# Shaping a minibinder against a Trichococcus RpiR-type protein

The target is an HTH rpiR-type domain-containing protein from Trichococcus. Its binding site is a mostly helical patch of leucine, alanine and cysteine side chains, accompanied by polar groups that include an asparagine and a loop glutamate.

Target sequence: MFTINRVNSLNELERLVYDYILRHPKELPGMKVKDVAEAVNVSSSTVMRFCKKMDCSGFSEFKYQYQHSLAQDVAVAVEQKDDELEYLLEFFSSVSQTGPQESMAAVMDRFIECEDKILLGNAGLQGQLVQYASYLLNAAGMTTRYFTDDSFRLRNLLDLGESGAILYFSVQQDEELALNKLCAAKALGYRIFVVSNYENVQVHKIADDILTYHVPMRDGVGSGGSSQLPVLYYVEALARRYGEHQVW

Starting minibinder, 64 residues: SSEAEAKALVDEAERMANKYPDRLYAQVLQHLLKKYRENPGNPPYRRELRPRMKFALDVLKAQV

Structure prediction before any mutation:
């Protein structure tokens, strides 16, 4: 039911609906369109467009089709295989289109226009991505500072003006401490930009702008979640775009 | 009145921020209160600050 092409056709708001449905299969049968819309903080129209993009005439047909799809997964592999490369190919194919490129560029321009720029991630893998991003952006001439959640303090915000921005590299799991600090920064007047796996709905609610990708999380292995190649693409594209805006 | 509501918010924000000075959102409130007090001649800015103070106050109250 959730084919790669159907999922890749979703806009950012519709992808929030998709993520919610994947995470709440037991609750869905009892829900109406408005219940899903409220839970995800989107319009009922967004939920209906999601259903139509899944080739369903409405939410009732979607629920019926989805329940049948879940029942078939035990007997027949609906997803042919967990092929991370296939999701990456679809990401790059999708993001290369004119519309997605224009949307990405608009987000990046709003970030570039902010005066004080902070890069933030949790310790571990996201901390490494933050350092890579800081290196590339600074090499392109963009002044940034970076922190991990364990090193980030309120004083790092208080000496800056109200035109500051945080670019947050979202993890796929418990981010409560980071969300608490991002909400505090937002109260101080910071704009919150997020790079996130599509499935991480909680961080999307606090973001002023978001860059998303869809690579399904892998379970049960100490290697971590999903490939971060889409994140690296966004970082490199941002660095390149900043270079294009500079006057020599 | 709107002025009475603003005064009540500021007074409660100050009381809570002073009671829990080491809490993150109390420190956020102290900063917002400072900006509010420093800009008495800028009503648009003061109106912008009040929702942010209310949010931070509600978070602080929920955490203590």
């Amino acid at each position: 039911m959730f084919t790669i092409n159907r999922v890749n056709s979703l806009n950012e708001l519709e992808r929030l609906v998709y993520d919610y449905i994947l995470r709440h299969p037991k609750e869905l049968p009892g829900m109406k369109v408005k219940d899903v819309a409220e839970a995800v903080n989107v319009s009922s129209s967004t939920v209906m467009r999601f259903c139509k993009k899944m080739d369903c005439s409405g939410f009732s047909e979607f629920k019926y089709q989805y329940q049948h799809s879940l029942a078939q997964d035990v007997a027949v592999a609906v997803e042919q295989k967990d092929d991370e490369l296939e999701y990456l190919l679809e990401f790059f194919s999708s993001v290369s289109q004119t519309g997605p490129q224009e949307s990405m560029a608009a987000v990046m321009d709003r970030f570039i226009e902010c005066e004080d720029k902070i890069l933030l991630g949790n310790a571990g893998l996201q901390g490494q991505l933050v350092q890579y991003a800081s290196y590339l952006l600074n090499a392109a001439g963009m002044t940034t500072r970076y922190f991990t959640d364990d090193s980030f303090r309120l004083r790092n915000l208080l000496d800056l003006g109200e035109s500051g921005a945080i670019l947050y590299f979202s993890v796929q799991q418990d981010e409560e401490l980071a969300l608490n600090k991002l909400c505090a920064a937002k109260a101080l007047g910071y704009r919150i930009f997020v790079v996130s796996n599509y499935e991480n709905v909680q961080v999307h609610k606090i973001a002023d702008d978001i860059l998303t990708y869809h690579v399904p999380m892998r379970d049960g292995v100490g290697s971590g979640g999903s490939s971060q190649l889409p994140v690296l693409y966004y970082v490199e594209a941002l660095a390149r775009r900043y270079g294009e805006h500079q006057v020599w | 009145s709107s002025e009475a509501e603003a005064k009540a918010l500021v007074d409660e924000a100050e009381r809570m921020a002073n009671k829990y000075p080491d809490r993150l959102y109390a420190q956020v409130l102290q900063h917002l209160l400072k900006k509010y007090r420093e800009n008495p001649g800028n009503p648009p800015y003061r109106r912008e600050l009040r929702p942010r103070m209310k949010f931070a106050l509600d978070v602080l109250k929920a955490q203590v």

All structures and binding effects here are computed from models rather than measured. Residues numbered up to 64 belong to the binder, and those above 150 to the target.

At the start, binder helix 2 lies against target Leu154, Leu158, Ala184 and Leu188, while helix 3 reaches from Glu162 to Asn180. Each mutant is made from the best design so far, called the working design, and compared with it.

## Helix 1 and the two contact helices

The first mutant changes glutamate 5 to aspartate in helix 1, where the glutamate has no lasting contact with the target. For binding, the swap is predicted to be inconsequential, and it is not kept. Asp5 also stays out of the interface, which probably explains the result.

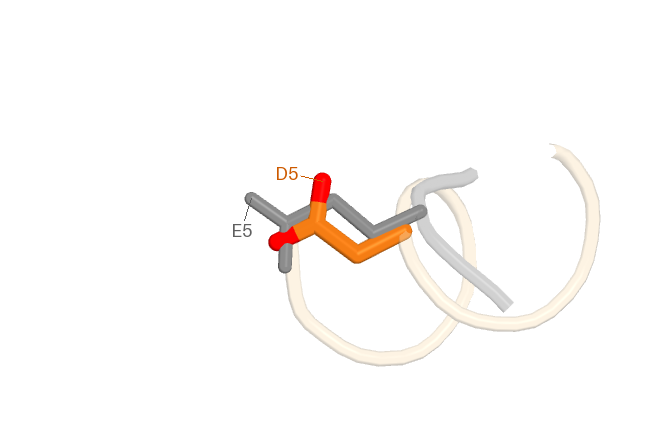
Glutamate 5 to aspartate, with the old side chain gray and the new one orange; target residues, blue in close-ups, are too distant to appear. These views use one predicted model apiece and draw its polar contacts as dashes; a bond that most other predictions lack is treated as absent in the text.

The next swap is valine 59 to isoleucine in helix 3, where the valine does not reliably reach the target. The prediction is a better binder, and Ile59 joins the working design. It grazes target Cys183, so its extra carbon may begin to fill a small gap.

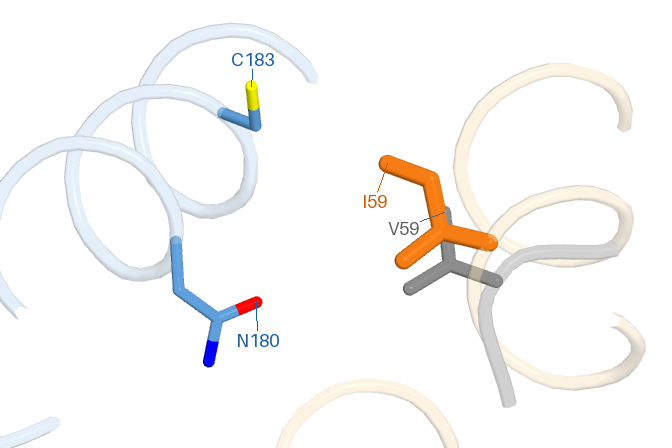
Valine 59 to isoleucine, beside target Asn180 and Cys183.

Leucine 24 to isoleucine alters a helix 2 residue that rests on target Leu154 and Ala184. The modelled complex is likely looser than with the working design, so leucine stays. Ile24 only brushes Leu154, Asn180 and Ala184, suggesting that a branch nearer the backbone fits this surface less well.

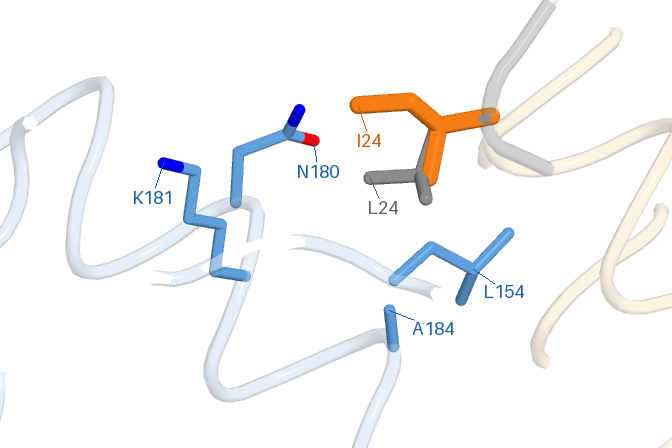
Leucine 24 to isoleucine, with target Leu154, Asn180, Lys181 and Ala184.

A double mutant combines glutamine 27 to glutamate with arginine 52 to tyrosine. In the working design, Gln27 touches target Leu154, and Arg52 lies against Ala187 and Gly189. With both swaps in place, the binder is predicted to bind far more loosely, and neither is kept. The mutant cannot be placed on the target with confidence, so its contacts are unknown. A new charge beside a leucine or the loss of the arginine could be responsible.

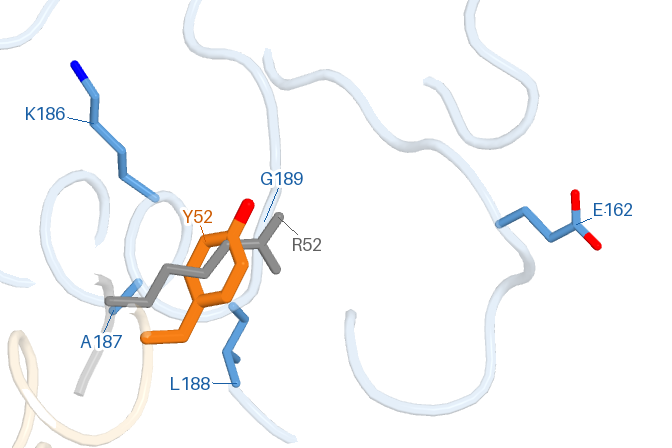
Arginine 52 to tyrosine, with target Glu162, Lys186, Ala187, Leu188 and Gly189.

Alanine 13 to valine in helix 1 comes together with proline 51 to lysine in helix 3. Neither original residue holds a contact with the target. Compared with the working design, the pair produces tighter predicted binding, and both are carried forward. The new residues also lack stable target contacts, leaving the gain unexplained. Replacing a proline might steady helix 3, but neither swap is tested alone.

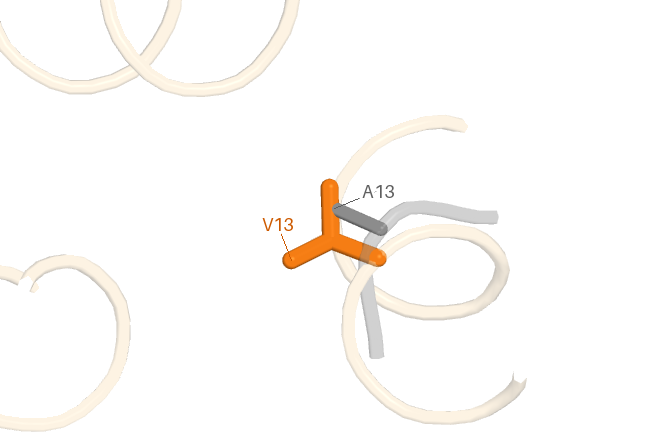
Alanine 13 to valine, with no target residue near enough to draw.

## The patch around target Ala184, and the start of helix 1

Leucine 24 to methionine is paired with phenylalanine 55 to valine. Leu24 sits against target Leu154 and Ala184, while Phe55 covers Cys183 and Ala187. The calculation suggests poorer binding, and the pair is dropped. Met24 keeps the leucine's partners and adds Asn180 and Lys181, but Val55 falls out of steady contact and binder Arg52 loses its packing against Leu188. Losing the aromatic ring is a plausible cost, though the methionine may contribute.

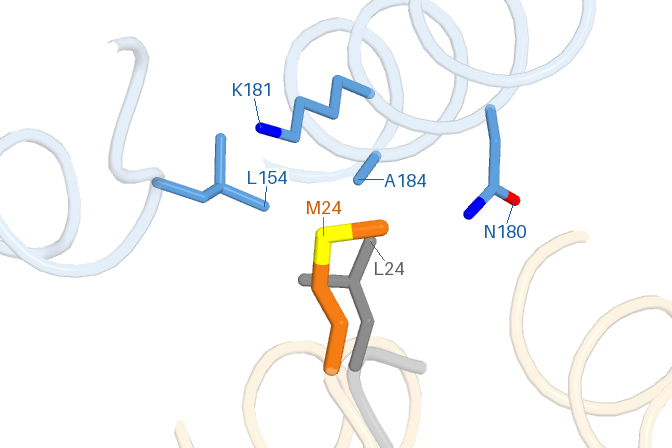
Leucine 24 to methionine, with target Leu154, Asn180, Lys181 and Ala184.

Glutamate 5 to aspartate returns on the updated working design, where Glu5 still has no stable target partner. Its predicted effect on binding is negligible, and glutamate stays. Asp5 gains no contact, and although Arg52 loses its packing against target Leu188 here too, that loss alone seems to matter little.

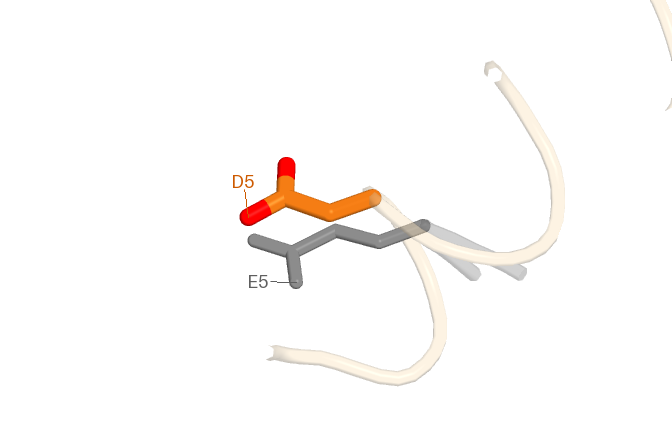
Glutamate 5 to aspartate, with no target residue within drawing range.

Alanine 4 to serine changes the neighbouring position, also outside the interface. By the prediction this is probably a neutral change, and it is not retained. The added hydroxyl finds no lasting partner on the target, consistent with this end of helix 1 playing little part.

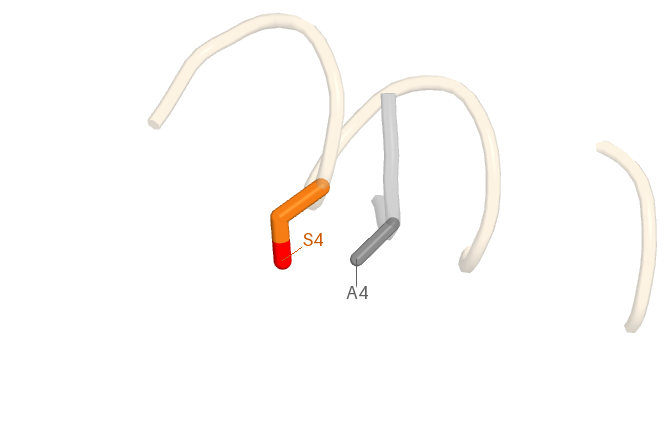
Alanine 4 to serine, with no target residue close enough to show.

Leucine 24 to tryptophan again replaces the side chain lying on target Leu154 and Ala184. The complex is expected to be much looser than with the working design, which keeps its leucine. Trp24 touches Arg153, Leu154, Leu157, Lys181 and Ala184. Broader contact need not mean a better fit, and the bulky ring may disturb how helix 2 settles.

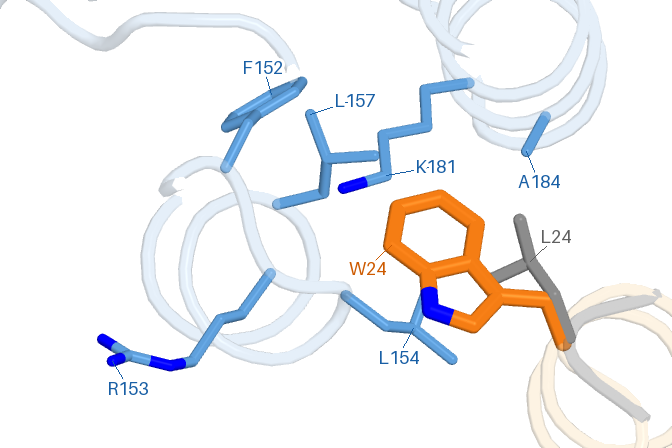
Leucine 24 to tryptophan, with the old binder laid onto the new pose near target Arg153, Leu154, Leu157, Lys181 and Ala184.

Leucine 24 to phenylalanine is next combined with tyrosine 25 to asparagine. Alongside the leucine's contacts with Leu154 and Ala184, Tyr25 hydrogen bonds to the backbone of target Asn180 and Ala184 and leans on Cys183 and Ala184. Once both swaps are made, modelled binding is far weaker, and both are discarded. Phe24 meets Arg153, Leu154, Lys181 and Ala184, and binder Ile59 settles against Cys183, but Asn25 only skims Asn180 and Ala184. Extra bulk at 24 and lost bonds at 25 could each contribute.

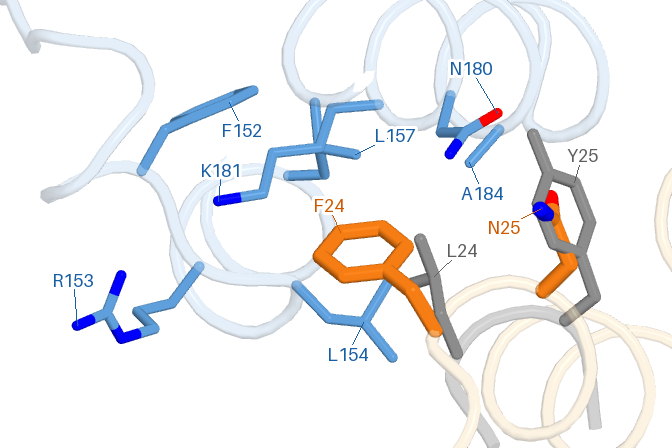
Leucine 24 to phenylalanine and tyrosine 25 to asparagine, near target Arg153, Leu154, Asn180, Lys181 and Ala184.

Tyrosine 25 to histidine changes the same tyrosine alone, with its backbone bonds and its contacts to Cys183 and Ala184. Against the working design, it gives tighter computed binding and is adopted. His25 hydrogen bonds to both the backbone and the side chain of target Asn180, giving up the bond to Ala184 but preserving the packing. Binder Leu24 now also reaches Asn180 and Lys181, and Ile59 rests on Cys183. The smaller polar ring may let the surfaces sit closer while still supplying hydrogen bonds.

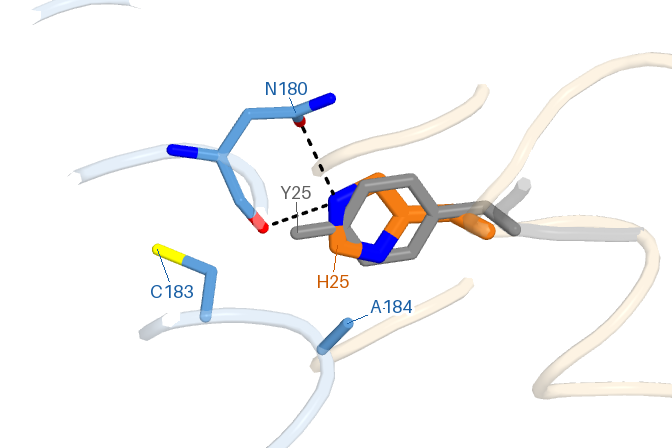
Tyrosine 25 to histidine, with target Asn180, Cys183 and Ala184.

## Along helix 3, from target Glu162 to Asn180

Arginine 52 to glutamine is paired with alanine 56 to methionine. Arg52 now forms a salt bridge with target Glu162, hydrogen bonds to the Leu188 backbone and lies along Ala187, Leu188 and Gly189; Ala56 just grazes Ala187. Modelling suggests much poorer binding, so both originals stay. No reliable bound arrangement emerges. Glutamine cannot form the salt bridge and methionine may crowd Ala187, but their effects cannot be separated.

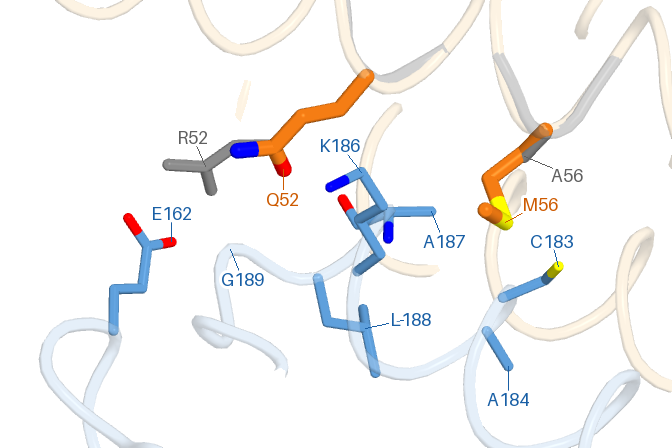
Arginine 52 to glutamine and alanine 56 to methionine, laid onto the earlier design's pose near target Glu162, Ala187, Leu188 and Gly189.

Phenylalanine 55 to glutamate replaces a ring that now contacts target Cys183, Lys186 and Ala187. For predicted binding, the swap is very harmful, and it is rejected. Glu55 holds no steady contact, even with Lys186, and binder Arg52 loses touch with Gly189. This patch appears to need a broad nonpolar surface, which neither glutamate nor the earlier valine offers.

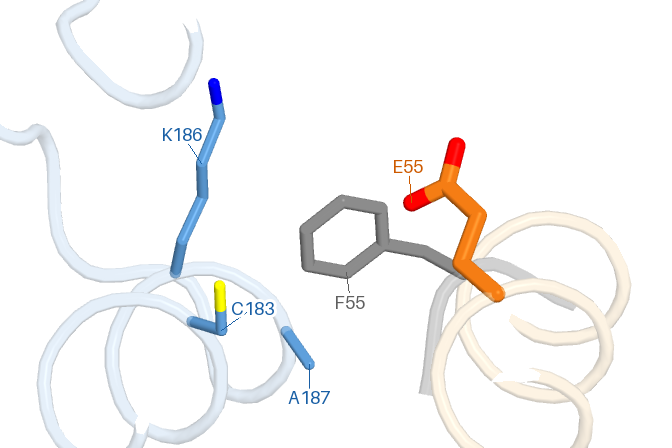
Phenylalanine 55 to glutamate, with target Cys183, Lys186 and Ala187.

Leucine 32 to aspartate, in helix 2, accompanies glutamine 63 to aspartate. Leu32 lightly touches target Ala187 and Leu188, and Gln63 hydrogen bonds to Asn180. The prediction is a far worse binder, and the pair is set aside. Asp32 keeps the light contacts, but Asp63 merely brushes Asn180, and His25 loses its bond to that side chain. New contacts from binder Val28 and Arg52 to Ala187 do not compensate. Both a charge in nonpolar surroundings and the lost bonds are plausible causes.

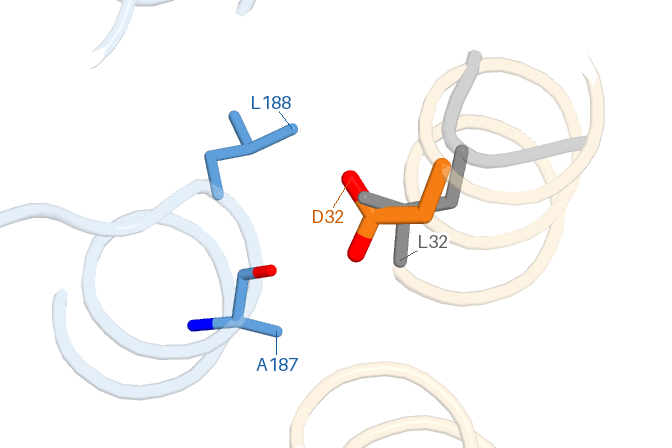
Leucine 32 to aspartate, with target Ala187 and Leu188.

Arginine 52 to serine comes with isoleucine 59 to arginine. Arg52 bridges to target Glu162 and runs along Ala187 to Gly189, while Ile59 rests on Cys183. The modelled complex is likely far looser, and the working design stands. Ser52 touches only Ala187, bonding to its backbone, and binder Tyr45 loses its hydrogen bond to Glu162. Arg59 keeps the Cys183 contact and bonds to Asn180. The weakened hold on Glu162 may be the cost, as may the larger residue at 59.

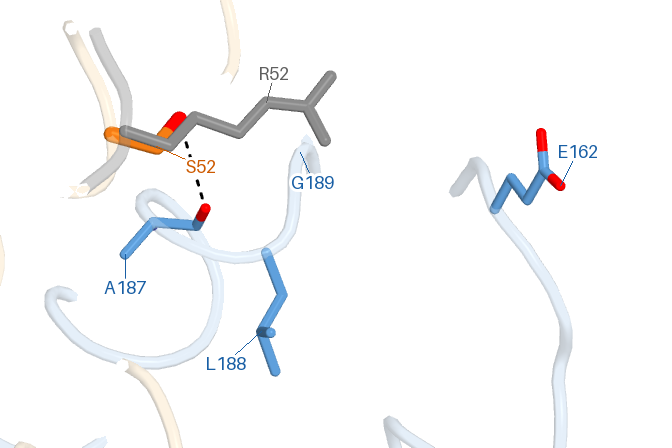
Arginine 52 to serine, with target Glu162, Ala187, Leu188 and Gly189.

Glutamine 63 to serine changes a residue that hydrogen bonds to target Asn180. With serine in place, the binder is expected to bind more loosely, so glutamine remains. Ser63 makes no lasting contact, and Arg52 slips from Gly189. Like aspartate, serine is probably too short to maintain the bond.

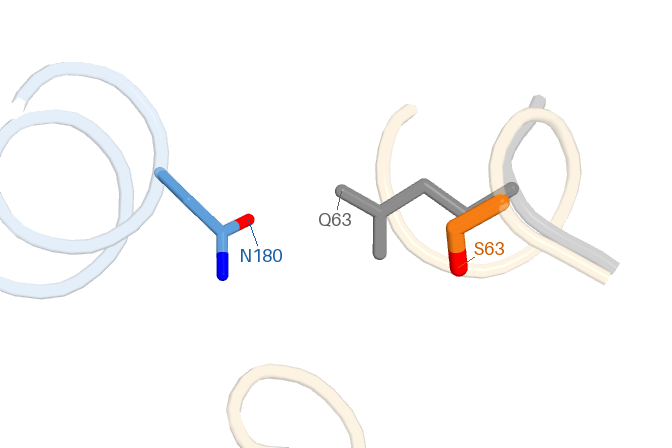
Glutamine 63 to serine, beside target Asn180.

Isoleucine 59 to tryptophan enlarges a side chain resting on target Cys183. Compared with the working design, it produces much looser predicted binding and is not kept. Trp59 retains that contact and adds a hydrogen bond to Asn180, so the contacts do not account for the loss. The space may suit isoleucine yet be too small for tryptophan or arginine.

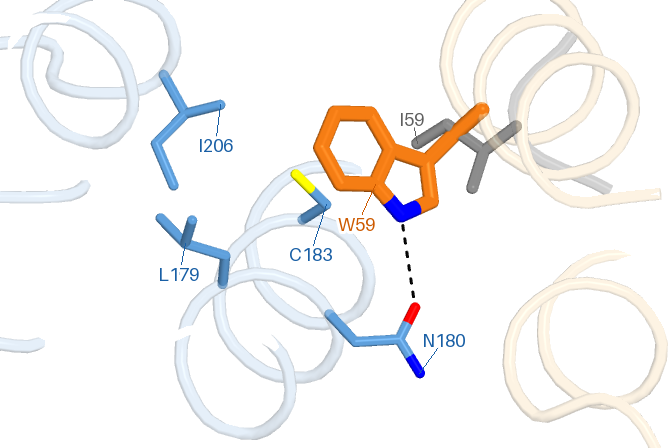
Isoleucine 59 to tryptophan, with target Leu179, Asn180, Cys183 and Ile206.

## The whole interface

The best design carries alanine 13 to valine, tyrosine 25 to histidine, proline 51 to lysine and valine 59 to isoleucine. It is predicted to bind far better than the start, with a confidently modelled interface.

Final sequence: SSEAEAKALVDEVERMANKYPDRLHAQVLQHLLKKYRENPGNPPYRRELRKRMKFALDILKAQV

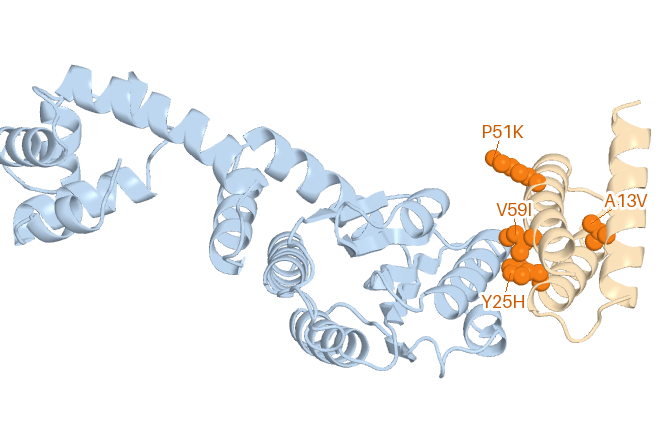
The final complex, with the target pale blue, the binder pale orange and the side chains that differ from the start as orange spheres.

On helix 2, the predictions favor leucine at 24 against target Leu154 and Ala184, and histidine at 25 bonding to Asn180. Val28 and His31 cover Leu188, and Tyr45 of helix 3 bonds to Glu162, though these positions are never varied. Elsewhere on helix 3, the predictions favor a nonpolar ring at 55, a medium-sized aliphatic residue at 59 against Cys183, and a glutamine at 63 long enough to reach Asn180. Arginine at 52, paired with Glu162, also appears important, although it is only ever replaced alongside another swap.

The models argue against isoleucine or large rings at 24, a very bulky residue at 59, negative charge at 55 and short side chains at 63. Conservative swaps at 4 and 5 make no predicted difference. On this target, the predictions favor side chains that match the available space over those that simply touch more residues.